# Side-chain swaps in a minibinder against DOPA 4,5-dioxygenase

A histidine on one of the target's strands, able both to pack against a ring and to share a hydrogen bond, gives this site its character. The target is DOPA 4,5-dioxygenase from Nitrosomonas, and the binder is a helical protein of 67 residues. All complexes here are computed, so every binding outcome is a prediction rather than a measurement.

Target: MLKDIDVRQVLSLRNGIALNLSSNRCSKMMASTDSHTNKNYKIMEIFHAHIYFKENEIELAKQVREDLILAIPQLIYVGELILKPIGPHPMPMFEIHIPSRNINKAALLIDKKRAGLPVLIHPVQADELAAHTVFARWLGEGLPLNLEAL

Starting binder: MASEELEREVQRRIKEHRAEYQEEYVDELYAIRSEEEKEAFLRAFREEAGIPEGLFDFSEIPALLLI

In silico complex, binder last:
């Protein structure tokens, strides 16, 4: 089976190194702070997906993380496994970032590959509370987020 | 030794940075292309945000910013 997957791309994602979202010709090209500049994530909206797991599910979470990296070529960032609650997240998780144009297909693949782990999918936006509540969707059981962190 | 109070204070400071500077930090995080750049960014962010050694390790620091 021939896969059109760049090994360097897969290795970068595994190490929590973001990919060049739109072939940014120069990573040092100054992304202007102006709201109308040609920033990679400004050209397209971004969604986060957080895959939650229990401390006794670390090996399962590692397998799910690998499966998602291989299944979803449009991933632009894959976080490390976080083994304690941080921010709004009430339990261990890792996160992946998906451009909005790919989110519908990605959500189907996440649901297929998550091995029953709960997943939070939310848009990235200035109103973080709304992103994690009104605009969020859950695959599997919804979890009580620590909304104070938002 | 880390405490819940210290963790909450650090996270509160980072929330303030997210409200004002998140775009810049996220742009830099997304621009990382090597382990060396990743380590340099994480070390600089720890210093800027005042994150004590041992409170959050380098693998955890992006989760404080990318929520």
């Amino acid at each position: 089976m021939l896969k059109d997957i760049d090994v360097r791309q897969v290795l970068s994602l595994r190490n929590g190194i973001a990919l060049n979202l739109s072939s940014n010709r120069c990573s040092k090209m100054m992304a202007s702070t102006d709201s109308h500049t040609n920033k990679n994530y400004k050209i397209m909206e971004i969604f986060h997906a957080h895959i939650y797991f229990k401390e006794n599910e670390i090996e399962l979470a590692k397998q799910v993380r690998e499966d998602l990296i291989l299944a979803i070529p449009q991933l632009i960032y894959v976080g490390e496994l976080i083994l304690k609650p941080i921010g709004p997240h009430p339990m261990p998780m890792f996160e992946i970032h998906i451009p909005s144009r790919n989110i519908n297909k990605a959500a189907l693949l996440i649901d297929k590959k998550r091995a029953g782990l709960p997943v939070l999918i939310h848009p990235v936006q200035a109103d973080e509370l709304a992103a994690h509540t009104v605009f969020a969707r859950w695959l599997g059981e919804g979890l009580p987020l620590n909304l104070e962190a938002l | 030794m880390a405490s819940e109070e210290l963790e909450r204070e650090v996270q509160r400071r980072i929330k303030e940075h997210r409200a004002e500077y998140q775009e810049e930090y996220v742009d830099e995080l997304y621009a990382i292309r090597s382990e060396e750049e990743k380590e340099a960014f994480l070390r600089a962010f720890r210093e800027e945000a005042g994150i004590p050694e041992g409170l959050f390790d380098f693998s955890e620091i992006p989760a404080l910013l990318l929520i």

Each mutant is made from the incumbent, the best design so far, and compared with it. Swaps are always in the binder.

## R18L, L55Q and F56H

Binder R18 forms a salt bridge with target E128 and hydrogen-bonds to the backbone of target A149. Binder F56 packs against target I86, while L55 has no steady partner. Predicted affinity decreases sharply, and no reliable pose emerges. Leucine cannot reproduce arginine's polar bonds and histidine is less hydrophobic than phenylalanine, so either could contribute.

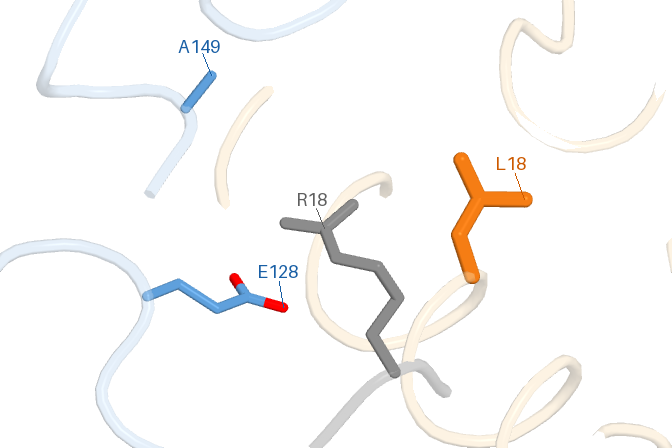
R18L on the earlier pose beside target E128 and A149, with the old side chain gray, the new one orange and target residues blue. Here and below, any dashes link polar atoms that lie close in one sampled model; a bond that most other predictions lack is treated as absent in the text.

## Q22F, L29I and R33H

Binder Q22 and L29 only graze target E128 and A18, respectively. Binder R33 hydrogen-bonds to the target's A18 backbone and rests on its L19 and N20. The mutant shows a large decrease in predicted affinity and cannot be placed with confidence. A phenyl ring may suit the acidic E128 poorly, though the swaps cannot be separated.

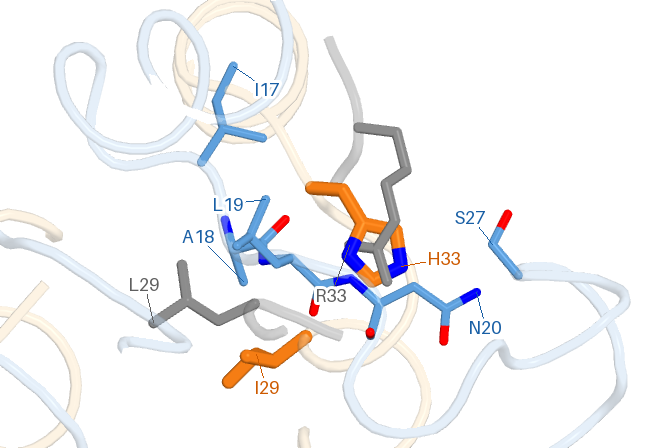
R33H and L29I on the earlier pose, near target A18, L19 and N20.

## Y30Q, A63G and I67Y

Binder Y30 lies against target A18, I46, Y77 and H97, hydrogen-bonding to the histidine. Binder A63 touches target I86, and binder I67 meets target P88 and E128. Predicted affinity decreases steeply, leaving no dependable pose. Losing the Y30 ring is a plausible cause, but glycine may also loosen the third helix.

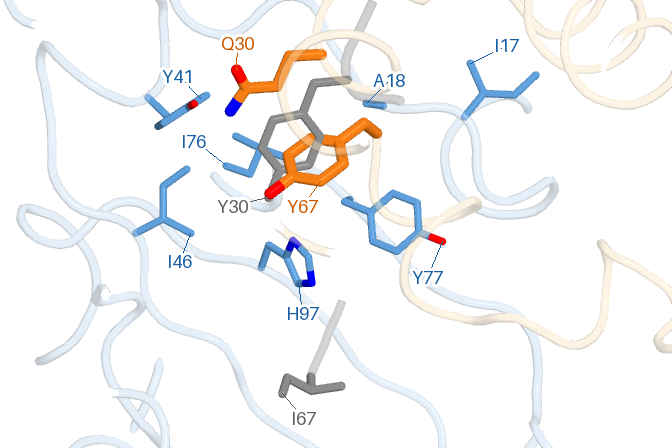
Y30Q and I67Y on the earlier pose, with target I46, Y77 and H97.

## E23I, E35H and K38N

Binder E23 brushes target K39, and binder E35 brushes target N15 and I17. Binder K38 pairs with target E80 and bonds to the target's N15 backbone. The decrease in predicted affinity is large, and the placement is uncertain. All three swaps remove a charge, which may weaken electrostatic matching.

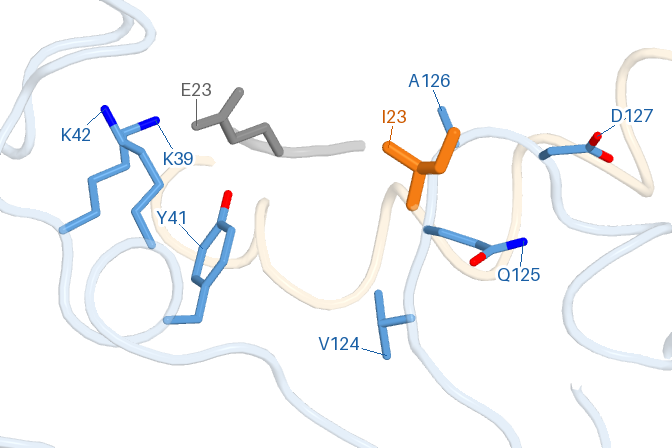
E23I on the earlier pose, near target K39, Y41 and K42.

## V10A, Q22K and S34T

Binder V10 has no lasting contact, Q22 skims target E128, and S34 skims target I17. Predicted affinity increases, and this mutant becomes the incumbent. Binder K22 now forms a salt bridge with target E128, while A10 and T34 change little and A63 leaves target I86. The new charge pair is the likeliest explanation, although it is not tested alone.

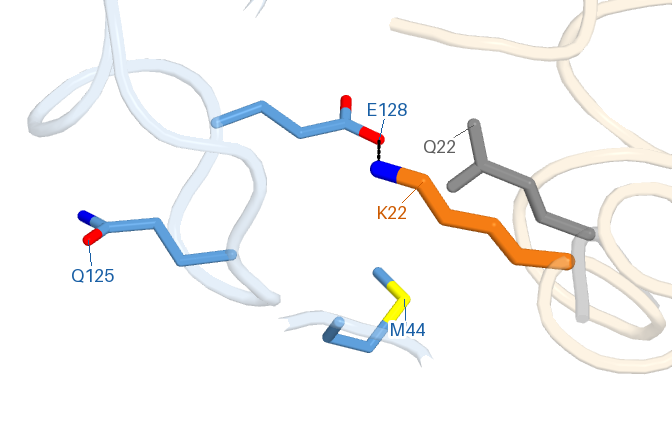
Q22K beside target Q125 and E128.

## R18I, K22A and Y30K

Binder R18 and K22 both pair with target E128, and binder Y30 sits among target A18, I46, I76, Y77 and H97. Predicted affinity decreases greatly, with no trustworthy pose. The swaps remove those salt bridges and put a charge into largely hydrophobic surroundings, and either might suffice.

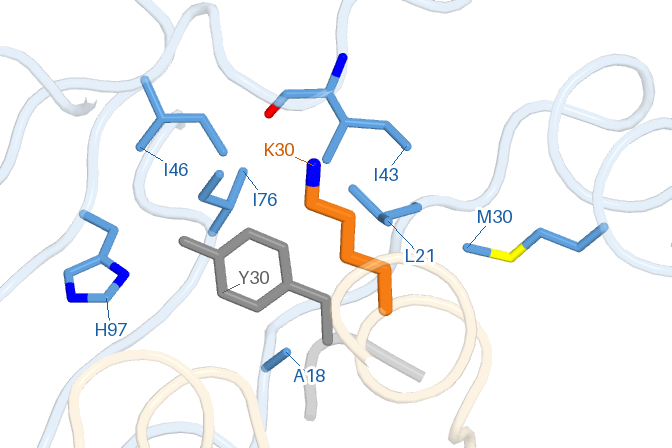
Y30K on the earlier pose, among target I46, I76 and H97.

## L29A and I32L

Binder L29 lightly touches target A18, and binder I32 packs against target I17. Although both swaps are mild, predicted affinity decreases by a wide margin and the pose is unresolved. Such sparse contacts do not explain the result.

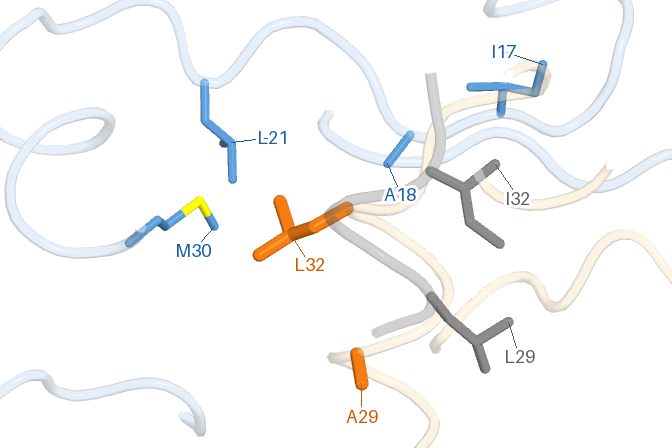
I32L and L29A on the earlier pose, near target I17 and A18.

## D27K

Binder D27, on the first helix, has no steady contact with the target. Predicted affinity is essentially unchanged, so the incumbent stays. In a shifted pose, binder K27 just reaches target Y41 and K42. Binder R18, K22 and E23 gain contacts while Y30 and R33 lose some, and these changes may cancel.

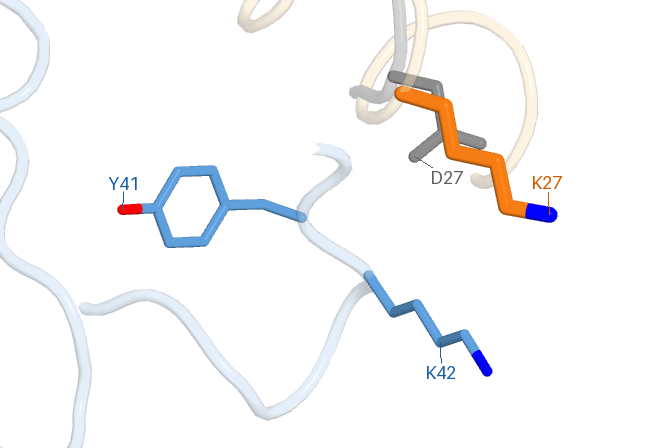
D27K near target Y41 and K42, with the old binder laid onto the new pose.

## A19K and D27K

Neither binder A19 nor D27 holds a steady contact. Together the swaps increase predicted affinity, and both are carried forward. Binder K19 packs against target E128 and forms a salt bridge with it, whereas K27 finds no partner. As the pose shifts, binder R18 and K22 also pack against that glutamate, and K22 bonds to the target's Q125 backbone. Binder Y30 leaves target Y77, and binder R33 and K38 lose their bonds to the target backbone. Since D27K alone is neutral, A19K probably supplies the gain by adding positive charge beside the acid.

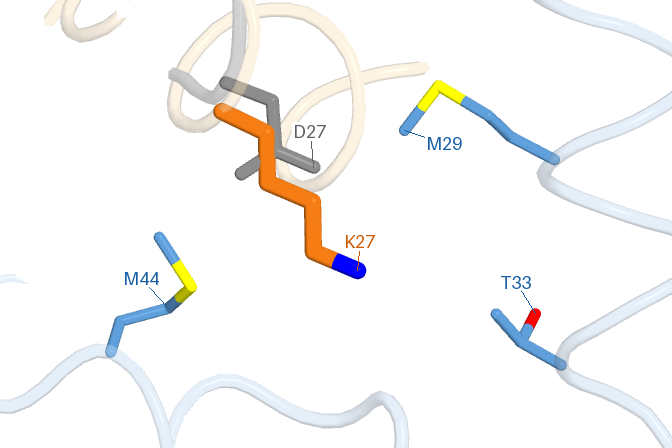
D27K with target M29, T33 and M44, with the old binder laid onto the new pose.

## E24I, A31L and L64G

Binder E24 grazes target M30, A31 has no regular partner, and L64 packs against target I86. A large decrease in predicted affinity follows, without a credible pose. Glycine gives up the leucine's hydrophobic contact and favors helices poorly, which may account for part of the loss.

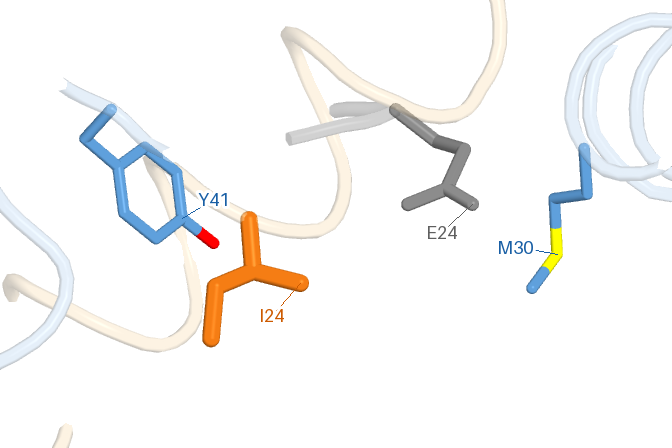
E24I on the earlier pose, near target M30 and Y41.

## E7H, Q11I and I32W

Binder E7 and Q11 make only glancing contact with target K84 and G87, respectively. Binder I32 rests on target G16 and I17, with a backbone-to-backbone bond to the glycine. Predicted affinity decreases heavily, and no pose is convincing. Tryptophan could crowd the loop, but leucine here also appears in a much weaker predicted binder, so bulk may not be the cause.

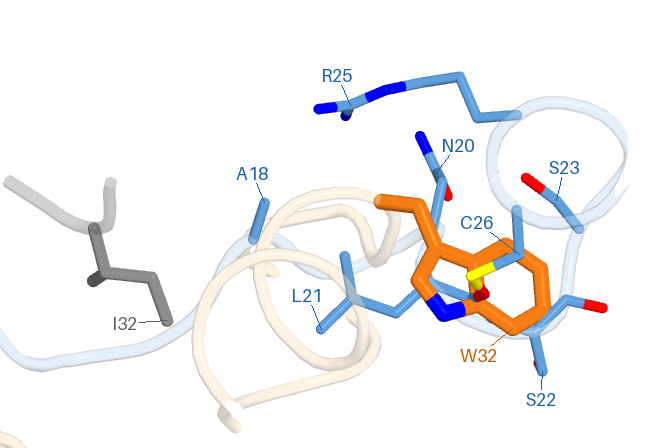
I32W on the earlier pose, near target A18, N20 and L21.

## E23R, T34V and A63L

Binder E23 packs against target Y41, T34 has no steady contact, and A63 lies just within reach of target I82, M93 and E95. Here predicted affinity decreases sharply, and the binder has no settled placement. With both positions 23 and 63 altered, and earlier swaps at each also made in combination, the cause remains open.

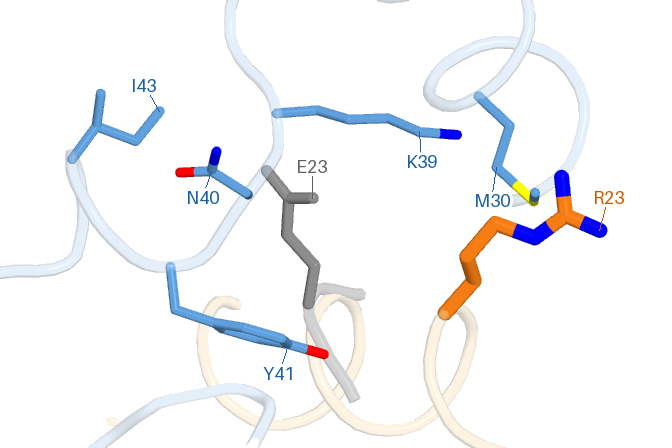
E23R on the earlier pose, near target K39, Y41 and I43.

## R33E

In the incumbent, binder R33 only brushes target R14. Reversing its charge leaves predicted affinity about level, and the swap is not kept. Binder E33 forms a salt bridge with target K39 in a shifted pose, while binder P62 settles on target Y77 and binder L66 leaves target H97. A new salt bridge need not help, perhaps because other contacts are traded along with it.

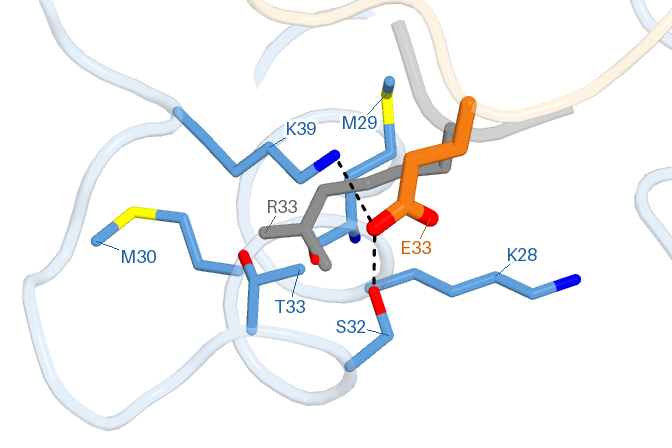
R33E near target K39, with the old binder laid onto the new pose.

## L64F

Binder L64 packs against target I86 from the third helix. This swap alone greatly decreases predicted affinity, and no reliable pose remains. Taken with the glycine mutant, it suggests that the position needs a medium-sized aliphatic side chain, which a rigid ring cannot replace.

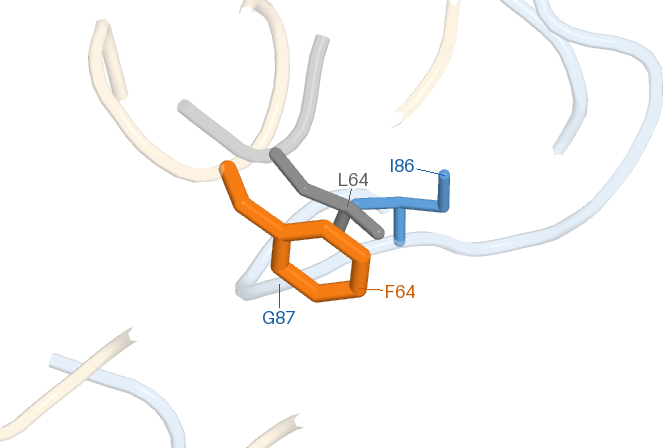
L64F beside target I86 and G87.

## P62V

Binder P62, also in the third helix, lightly touches target Y77. With valine, predicted affinity increases, giving a new incumbent. Binder V62 and F58 both pack against that tyrosine as the pose shifts. Binder S59 hydrogen-bonds to it and to the target's E80 backbone, while binder L66 leaves target H97. Valine offers a branched hydrophobic surface and restores the backbone NH that proline lacks, which may seat the helix better.

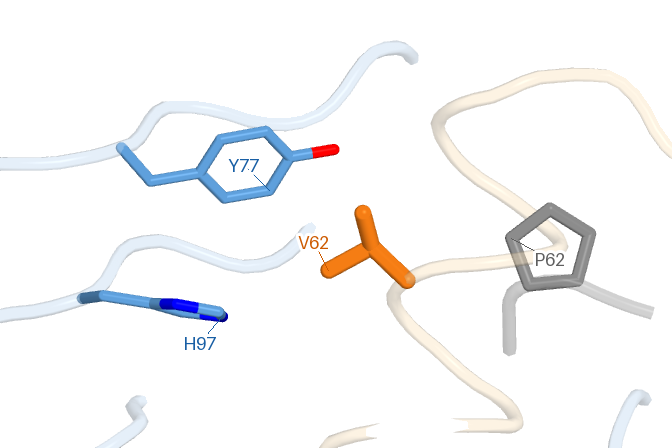
P62V beside target Y77 and H97.

## R18Y and E60Y

Binder R18 packs and pairs with target E128 and bonds to the target's A149 backbone. Binder E60 lies on target I82 and I86 and pairs with target K84. Predicted affinity decreases substantially, so the incumbent stands. Binder Y18 has no steady contact, while Y60 keeps the packing but trades the salt bridge for a bond to the target's P85 backbone. The pose shifts, binder K19 loses its salt bridge, and binder K15 and K22 lose their bonds to the target backbone. Lost charge pairing probably outweighs the returning contact between binder A63 and target I86.

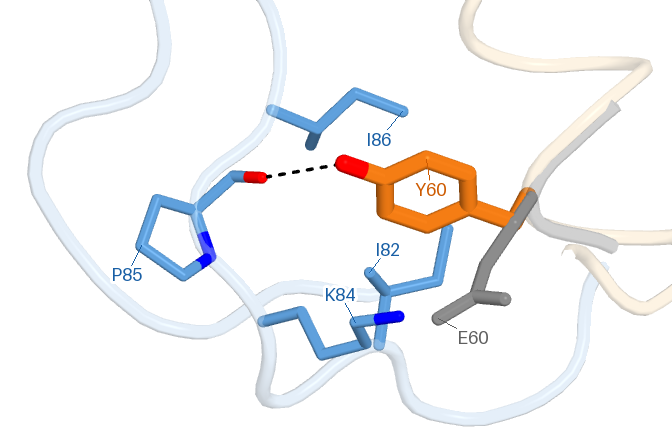
E60Y among target I82, K84, P85 and I86, with the old binder laid onto the new pose.

## What the target wants

The best design carries V10A, A19K, Q22K, D27K, S34T and P62V. Its modeled interface is confident, and its predicted affinity is far above that of the starting binder.

Final binder: MASEELEREAQRRIKEHRKEYKEEYVKELYAIRTEEEKEAFLRAFREEAGIPEGLFDFSEIVALLLI

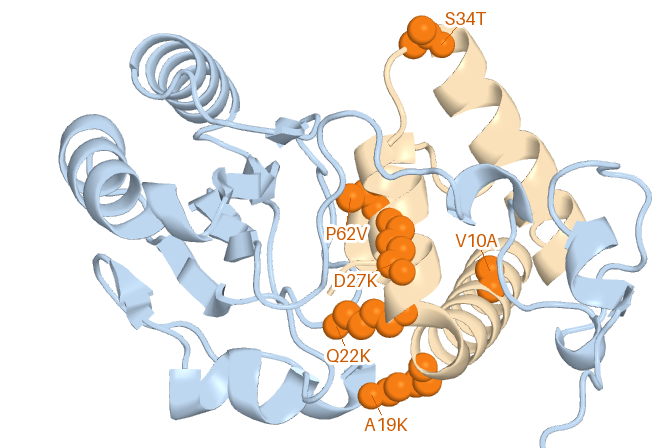
The final complex, with the target pale blue, the binder pale orange and side chains that differ from the start as orange spheres.

The predictions favor long, positively charged side chains at binder positions 18, 19 and 22, gathered around target E128. They favor keeping tyrosine at binder position 30, which packs against target Y41, I46, I76 and H97 and hydrogen-bonds to target H48 and H97. Target Y77 suits valine at binder position 62, supported by F58 and the polar S59. Around target I86, the favored binder residues are the hydrophobic F56 and L64, with acidic E7 and E60 pairing with nearby target K84.

Charge reversals at binder positions 27 and 33 make little predicted difference alone. The clearest swap to avoid is phenylalanine at position 64. The predictions also disfavor removing the charge of binder R18, the ring of Y30 or the isoleucine at position 32, although that evidence comes only from combined swaps.